# Reading a nanobody interface with the bacterial protein NSE01_35070

An arginine on a loop of the bacterial UPF0311 protein NSE01_35070 meets all three binding loops of the nanobody studied here: CDR1, CDR2 and CDR3. Glutamates lie near it, while another part of the site offers a hydrophobic patch. Every structure and outcome below comes from computation, not from measurement.

Target sequence: MDRRGLLGGLAAGGAALASGAGTAAAAEPPAGPRPVLVYTAVALLEERVSHGKTPYGERFRIPIIGGTFEGPEIRGRIVPGGADWQLLRADGYLELLADYFMETDDKVQIKVFNRGLIQTVPGPDGQRYAMTTPRFEAPLGKYGWLNQFIFAGTVAPGEGKVPSVRLSIYKLV

Starting binder: QLQLVESGGGLVQAGGSMRLSCAASRNIISYYMGWHRQAPGKQRELVAKIESIIIAYADSVKGRFTISRDNTKNTVYLQMNSLKVEDTAVYYCAARYSKGEPPYWGQGTQVTVSS

In silico complex, binder last:
């Protein structure tokens, strides 16, 4: 048996004479965000380029040379020429910042800034954290909903001889 | 200089499994690591490579081989399952810091798969 229930029991706000002070119930937080899948992608990569150690960590750049993305409301290709600007921190976490364009099948270009955090050494429980949070700049119009949500994503290795990653992107509702 | 030492090779029956290890002389967290192999009379070929979350495999080993790394032990592994006689080769560990730099190579370990 325990145990808690402390403050209200002790001095009973008896300071105010006479009346019992009620405690207001804590407001319940809003229902939590829910992820809804909006697309998956495969990004094709070149071998990374190291830019060396800095006071902020070790800096890498991984060129993004293409790929595809597909979802129920949006699909297309990844435009070559972007990069993932990675920072390996002294604590073993790898910060990602992928900066590139997507192009839809109907030729709309959408800017992507995909920040992420990857644990490069497993934690005490043997798990490795690997999540992203992309931000989009879509032109006004058909794909403008990309400007209107917060997104989260996963990142995993791709397959094949060409280095790649597989992304799954979710809007939070 | 970074030194790489492979171990775990040997003789195994077809259909069997084997795990190769590559111990590095210093921290490999910043390196692109890989396994290559060279069968008698053949050119050295890529088997698998790993950098953080980026992994690639040769088509001939997909689904049967798995590369992994343990950055706390400065070691890279190649788990080889469902081995075939065609997998017989000397297996070499490689490490590269950045594109455009020459890789470091280990001395190799022999894997022989008998029927």
């Amino acid at each position: 048996m325990d145990r808690r229930g402390l403050l209200g029991g002790l001095a009973a706000g008896g300071a105010a004479l006479a009346s019992g002070a009620g405690t207001a119930a804590a407001a319940e937080p809003p229902a939590g965000p829910r992820p809804v899948l909006v697309y998956t992608a495969v990004a094709l990569l070149e071998e990374r380029v190291s830019h060396g150690k800095t006071p902020y960590g070790e800096r890498f750049r991984i060129p993004i040379i293409g790929g595809t993305f597909e979802g129920p409301e949006i699909r297309g290709r990844i435009v070559p020429g972007g990069a993932d600007w990675q920072l390996l921190r002294a604590d073993g976490y790898l910060e990602l910042l992928a900066d590139y364009f997507m192009e839809t099948d109907d030729k709309v270009q959408i800017k992507v800034f995909n920040r992420g955090l990857i644990q490069t050494v497993p934690g005490p429980d043997g798990q490795r954290y690997a999540m992203t949070t992309p931000r989009f700049e879509a032109p006004l119009g058909k794909y403008g909903w990309l400007n209107q949500f917060i997104f989260a994503g996963t990142v995993a290795p791709g397959e094949g001889k060409v280095p790649s990653v597989r992304l799954s992107i979710y809007k939070l509702v | 200089q970074l030194q790489l030492v492979e171990s775990g090779g040997g003789l195994v029956q077809a259909g069997g499994s084997m795990r190769l290890s590559c111990a590095a002389s210093r921290n490999i967290i910043s390196y692109y690591m890989g396994w290559h192999r060279q069968a008698p009379g053949k050119q050295r070929e890529l088997v698998a490579k790993i950098e953080s979350i980026i992994i690639a495999y040769a088509d001939s080993v997909k689904g049967r081989f798995t590369i992994s790394r343990d950055n706390t032990k400065n070691t890279v592994y190649l788990q080889m399952n469902s081995l075939k006689v065609e997998d017989t080769a000397v297996y070499y560990c490689a490490a590269r810091y950045s594109k455009g730099e020459p890789p470091y190579w280990g001395q190799g370990t022999q894997v022989t798969v008998s029927s």

Residues are numbered sequentially along each chain, not by an antibody scheme. The arginine is the target's Arg48. The starting binder is the first lead, and each variant is made from the current lead and compared with it.

## 1. Ile54Pro and Arg96Glu

Do Ile54Pro and Arg96Glu make this nanobody a better predicted binder?

Prediction: No, a far worse one. In the lead, CDR2's Ile54 rests against target Leu45, Ile62 and Pro163, and CDR3's Arg96 forms a salt bridge with target Glu47. The variant cannot be placed reliably on the target. Proline restricts the backbone and glutamate reverses a charge, so either could contribute.

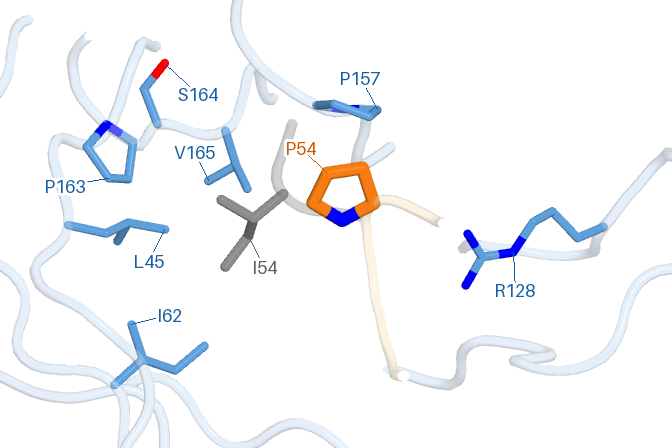
Ile54Pro, with the old side chain gray, the new one orange, and target residues including Leu45, Ile62 and Pro163 blue. Here and below, any dashes link polar atoms that lie close in one sampled model; some don't hold up in repeat predictions, and the text doesn't count them.

## 2. Ile54Met

Good or bad for modelled binding: Ile54Met?

Prediction: Bad. Methionine keeps this CDR2 position hydrophobic, yet the binding arrangement becomes uncertain. The patch formed by target Leu45, Ile62 and Pro163 may prefer isoleucine's compact, branched shape to a longer, flexible chain.

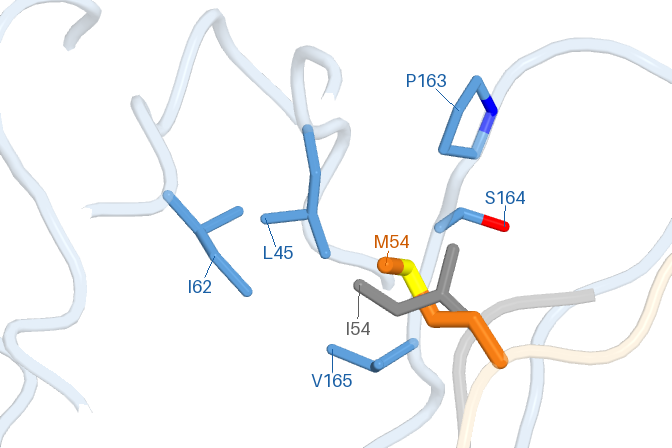
Ile54Met beside target Leu45, Ile62, Pro163 and Val165.

## 3. Tyr97Leu

Would Tyr97Leu be a step backward for this binder?

Prediction: Yes, a large one. Tyr97 in CDR3 lies against target Ser50 and Glu58 and hydrogen-bonds to both. Leucine has neither the flat ring nor the hydroxyl, which probably suit this polar surface, though the variant's own contacts are unresolved.

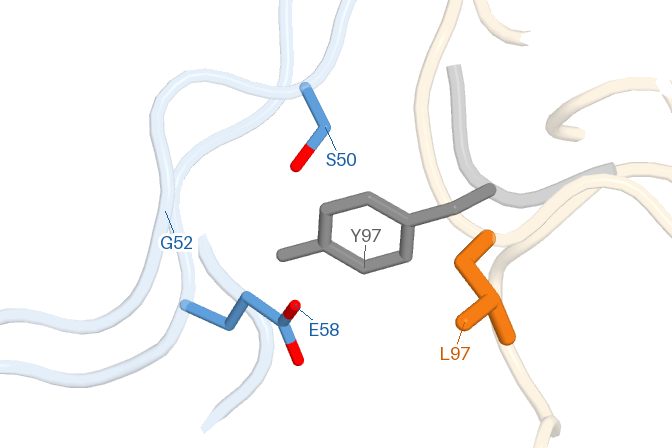
Tyr97Leu, laid onto the lead's pose, with target Ser50, Gly52 and Glu58.

## 4. Glu51Pro

Is it correct to say that the Glu51Pro variant outperforms the current lead in predicted binding?

Prediction: Incorrect; it underperforms badly. CDR2's Glu51 leans on target Arg48 and forms a salt bridge with it. No dependable complex emerges with proline. The charge is gone, but proline also lacks a backbone amide hydrogen and may distort CDR2, so the salt bridge need not be the explanation.

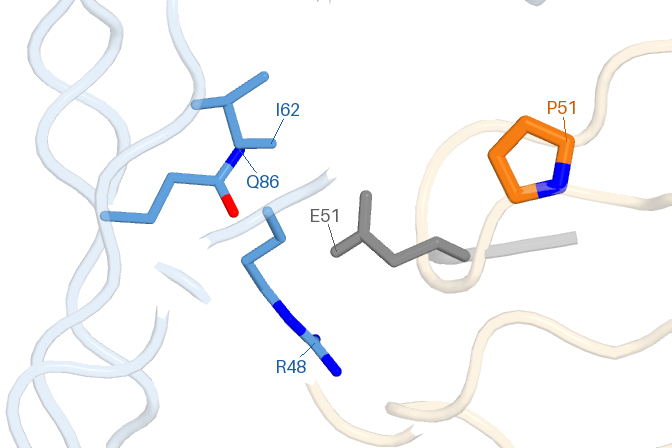
Glu51Pro near target Arg48, Ile62 and Gln86.

## 5. Tyr97Gln and Ser98Gln

Do Tyr97Gln and Ser98Gln make a better predicted binder?

Prediction: No, a much worse one. These CDR3 neighbors both touch and hydrogen-bond to target Ser50 in the lead, and Tyr97 also engages target Glu58. The variant's placement is uncertain. Glutamine can form hydrogen bonds too, which suggests that polarity alone is insufficient, but the two changes cannot be judged separately.

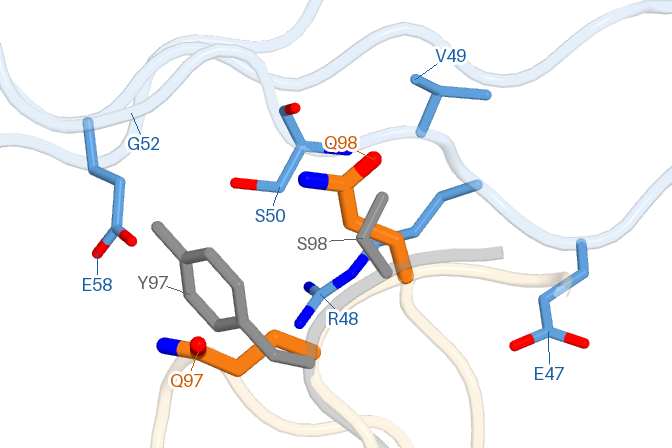
Tyr97Gln and Ser98Gln, overlaid on the lead's pose, near target Arg48, Ser50 and Glu58.

## 6. Ser52Ile and Arg96Glu

Good or bad for modelled binding: Ser52Ile with Arg96Glu?

Prediction: Neither good nor bad. CDR2's Ser52 only grazes target Leu94, Ile118 and Thr120. Isoleucine settles against Leu94 and Thr120, and its backbone hydrogen-bonds to target Arg128. Meanwhile, binder Glu96 replaces the salt bridge to target Glu47 with a nearby like charge, and binder Tyr32 loses contact with Glu47. A gain may be cancelling a loss. Neither change is kept.

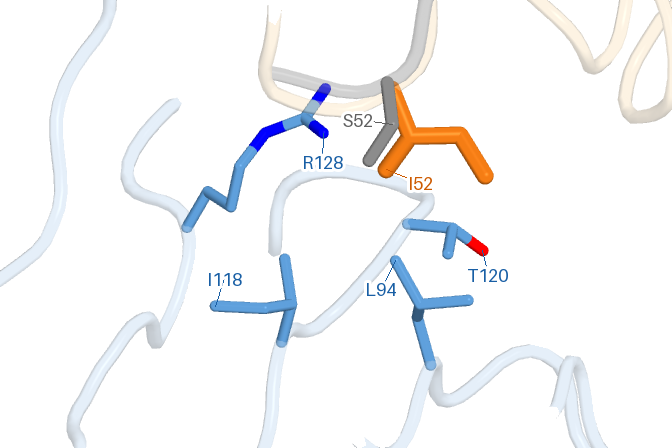
Ser52Ile among target Leu94, Ile118, Thr120 and Arg128.

## 7. Arg96Tyr and Tyr97Asn

Would Arg96Tyr with Tyr97Asn be a step backward?

Prediction: Yes, expected binding worsens sharply. CDR3 gives up both the positive charge facing target Glu47 and the ring lying on target Ser50 and Glu58. Either loss could matter, and there is no trustworthy structure to show what the replacements do.

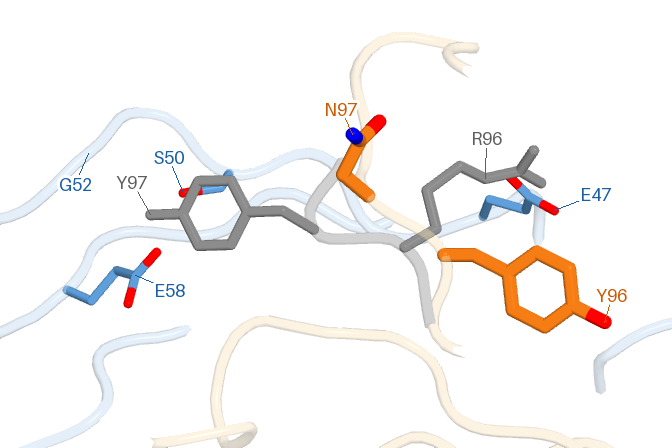
Arg96Tyr and Tyr97Asn with target Glu47, Ser50 and Glu58.

## 8. Ser30Asn

Is it correct to say that the Ser30Asn variant outperforms the current lead?

Prediction: Incorrect; it falls far short. Ser30 in CDR1 hydrogen-bonds to target Glu58 and, through its backbone, to target Arg48. Asparagine is also polar, but its extra bulk may upset that close arrangement. The variant's geometry is too uncertain to confirm this.

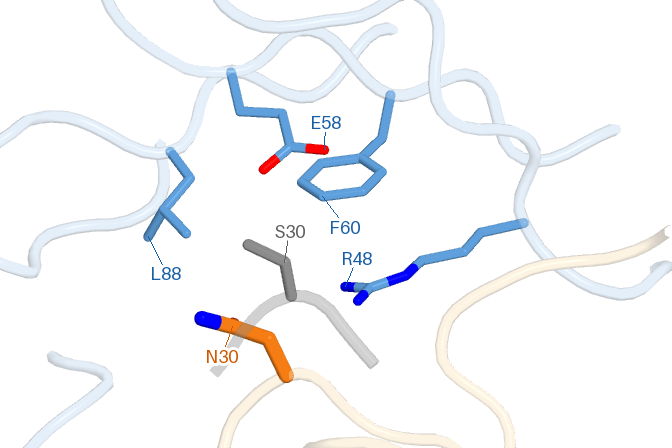
Ser30Asn near target Arg48, Glu58, Phe60 and Leu88.

## 9. Ile29Glu and Tyr97Gly

Do Ile29Glu and Tyr97Gly make a better predicted binder?

Prediction: No, a far worse one. CDR1's Ile29 sits against target Leu88, a hydrophobic partner poorly suited to a carboxylate. Glycine at binder position 97 leaves no side chain for target Ser50 and Glu58. The variant finds no convincing placement, and either change could be responsible.

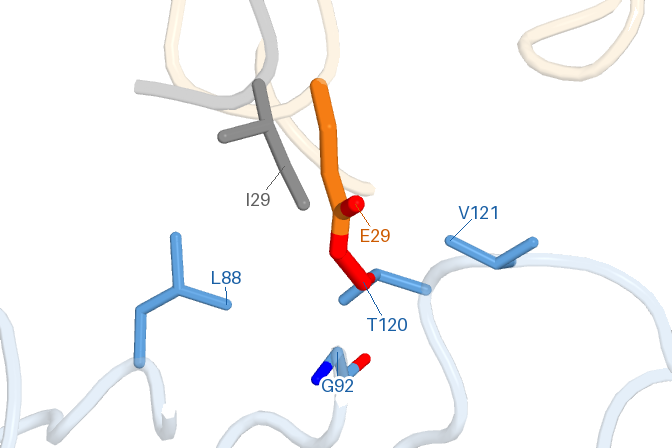
Ile29Glu beside target Leu88, Gly92, Thr120 and Val121.

## 10. Ser30Glu

Good or bad for modelled binding: Ser30Glu?

Prediction: Bad. The small hydrogen-bond partner of target Glu58 becomes a longer, negatively charged residue whose contacts remain unclear. Repulsion is plausible, but neutral asparagine fares poorly too, so size may be the shared problem.

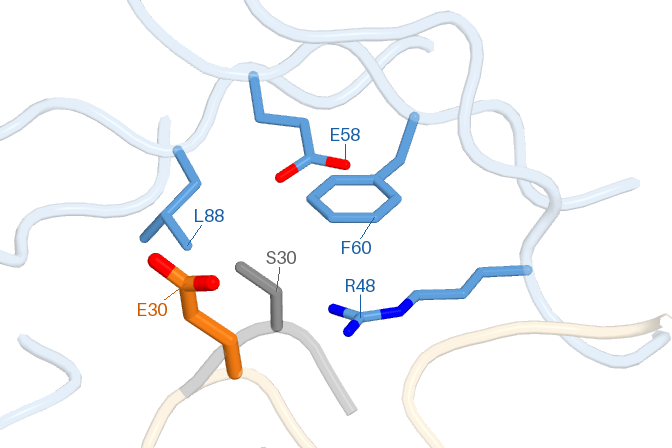
Ser30Glu with target Arg48, Glu58, Phe60 and Leu88.

## 11. Tyr31Leu

Would Tyr31Leu be a step backward for this binder?

Prediction: Yes, a long way back. Tyr31 in CDR1 merely brushes target Arg48, and the leucine variant has no reliable placement. The contacts do not explain so large a loss; perhaps the ring supports the binder's own loops.

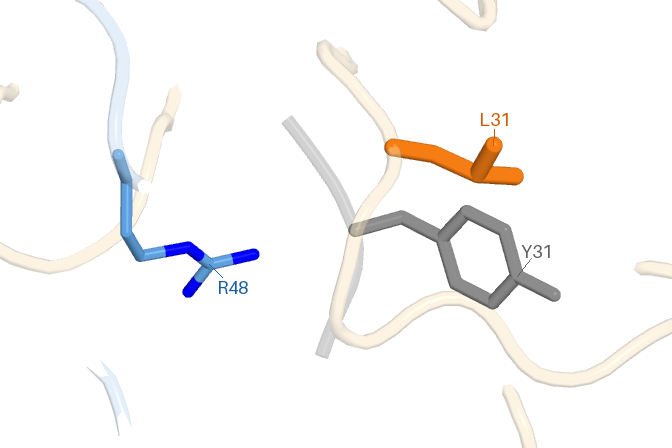
Tyr31Leu beside target Arg48.

## 12. Glu51Ala and Ile55Thr

Is it correct to say that the variant with Glu51Ala and Ile55Thr outperforms the current lead?

Prediction: Correct; it comes out ahead. In CDR2, Ala51 still touches target Arg48, although the salt bridge is gone. Thr55 keeps isoleucine's contact with target Pro157, adds a hydrogen bond to the backbone of target Gly158, and pairs backbone to backbone with target Ser164. Nearby, binder Ile54 gains contact with target Val165, and binder Tyr57 with target Glu159.

Threonine is branched like isoleucine but carries a hydroxyl, which may suit this stretch of accessible backbone. Still, neither change is tested alone, so the credit belongs to the pair. Both carry forward in the new lead.

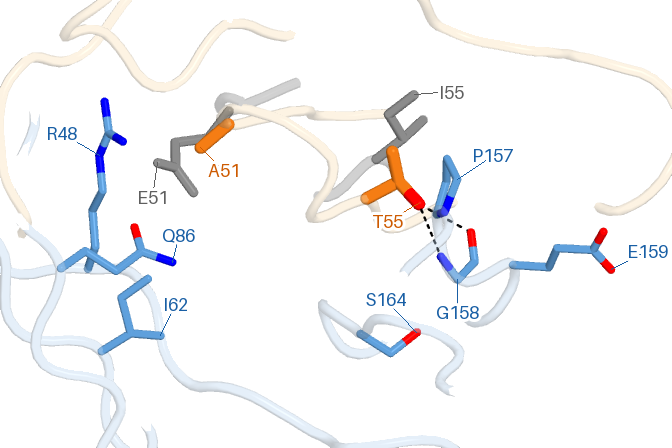
Glu51Ala and Ile55Thr with target Arg48, Pro157, Gly158 and Ser164.

## 13. Arg96Lys

Does Arg96Lys make this nanobody a better predicted binder?

Prediction: Yes, it does. Lysine preserves CDR3's salt bridge with target Glu47 and also nestles against that residue, while binder Tyr32 loses its contact there. Lysine's smaller charged tip may fit more easily than arginine's broad one. This variant becomes the current lead.

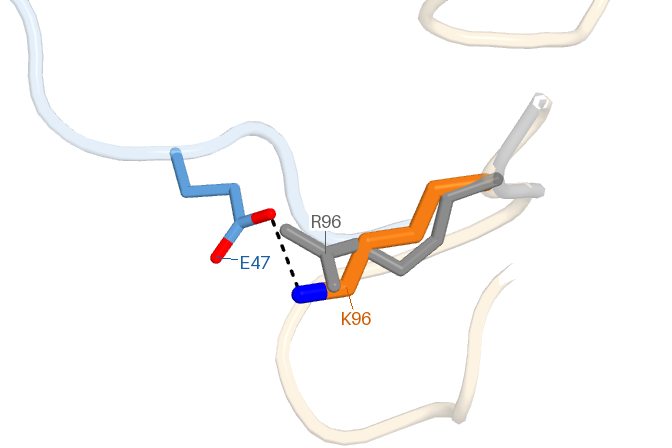
Arg96Lys beside target Glu47.

## 14. Ala56Ser

Good or bad for modelled binding: Ala56Ser?

Prediction: Bad. CDR2's Ala56 rests on target Pro163. Serine keeps that contact and adds target Lys161, while binder Tyr32 regains target Glu47. These added contacts do not account for the decline. One possibility is that the hydroxyl sheds water beside the proline without gaining a hydrogen bond in return. Alanine stays.

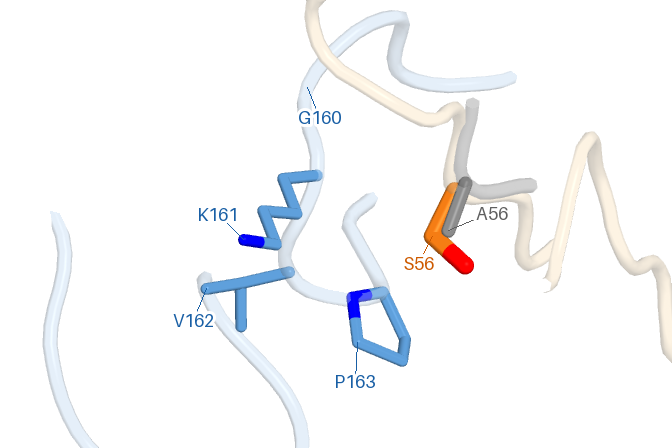
Ala56Ser near target Gly160, Lys161, Val162 and Pro163.

## 15. Tyr32Ser

Would Tyr32Ser be a step backward for this binder?

Prediction: No, a step forward. In the current lead, CDR1's Tyr32 only skims target Arg48 and Pro163, and serine retains just a faint touch on Arg48. The contacts offer no clear reason, though removing an underused ring may give its neighbors room. The change is kept.

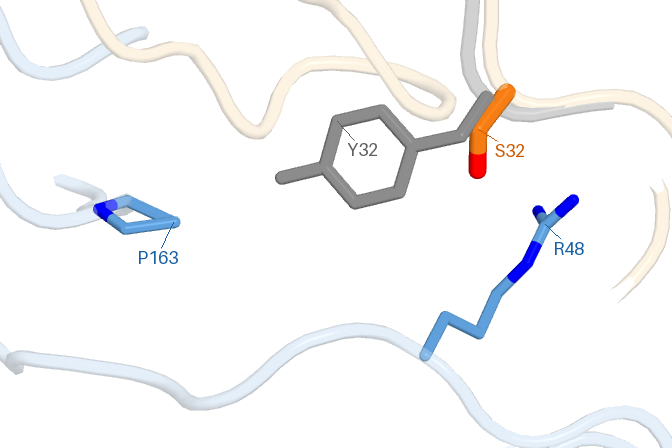
Tyr32Ser with target Arg48 and Pro163.

## What this target wants

The overall best design carries Tyr32Ser, Glu51Ala, Ile55Thr and Arg96Lys. It ranks far above the start in predicted binding, and its interface is modelled with confidence.

Final binder: QLQLVESGGGLVQAGGSMRLSCAASRNIISYSMGWHRQAPGKQRELVAKIASIITAYADSVKGRFTISRDNTKNTVYLQMNSLKVEDTAVYYCAAKYSKGEPPYWGQGTQVTVSS

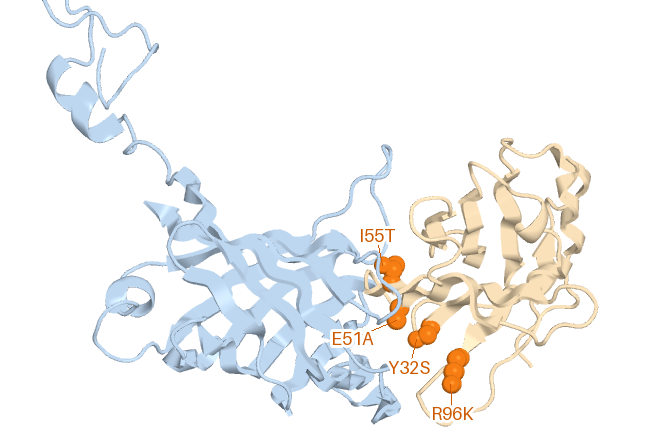
The final complex, with the target pale blue, the binder pale orange, and side chains that differ from the start as orange spheres.

On the polar side of the site, the predictions favor a small serine at binder position 30 for target Glu58, lysine at 96 for target Glu47, and tyrosine at 97 for target Ser50 and Glu58. The backbones of binder Ser30 and Lys99 hold target Arg48, and a salt bridge from position 51 appears dispensable.

On the hydrophobic side, they favor branched isoleucine at binder position 54 for target Leu45, Ile62, Pro163 and Val165. Binder Ile29 and Ile53 also make hydrophobic contacts, though neither is tested alone. Ala51 together with Thr55 suits CDR2, as does Ala56, while CDR1 does best with Tyr31 followed by a small Ser32.

The predictions argue against proline at binder position 51, methionine or probably proline at 54, larger residues at 30, leucine at 31, a hydroxyl at 56, and giving up the tyrosine at 97.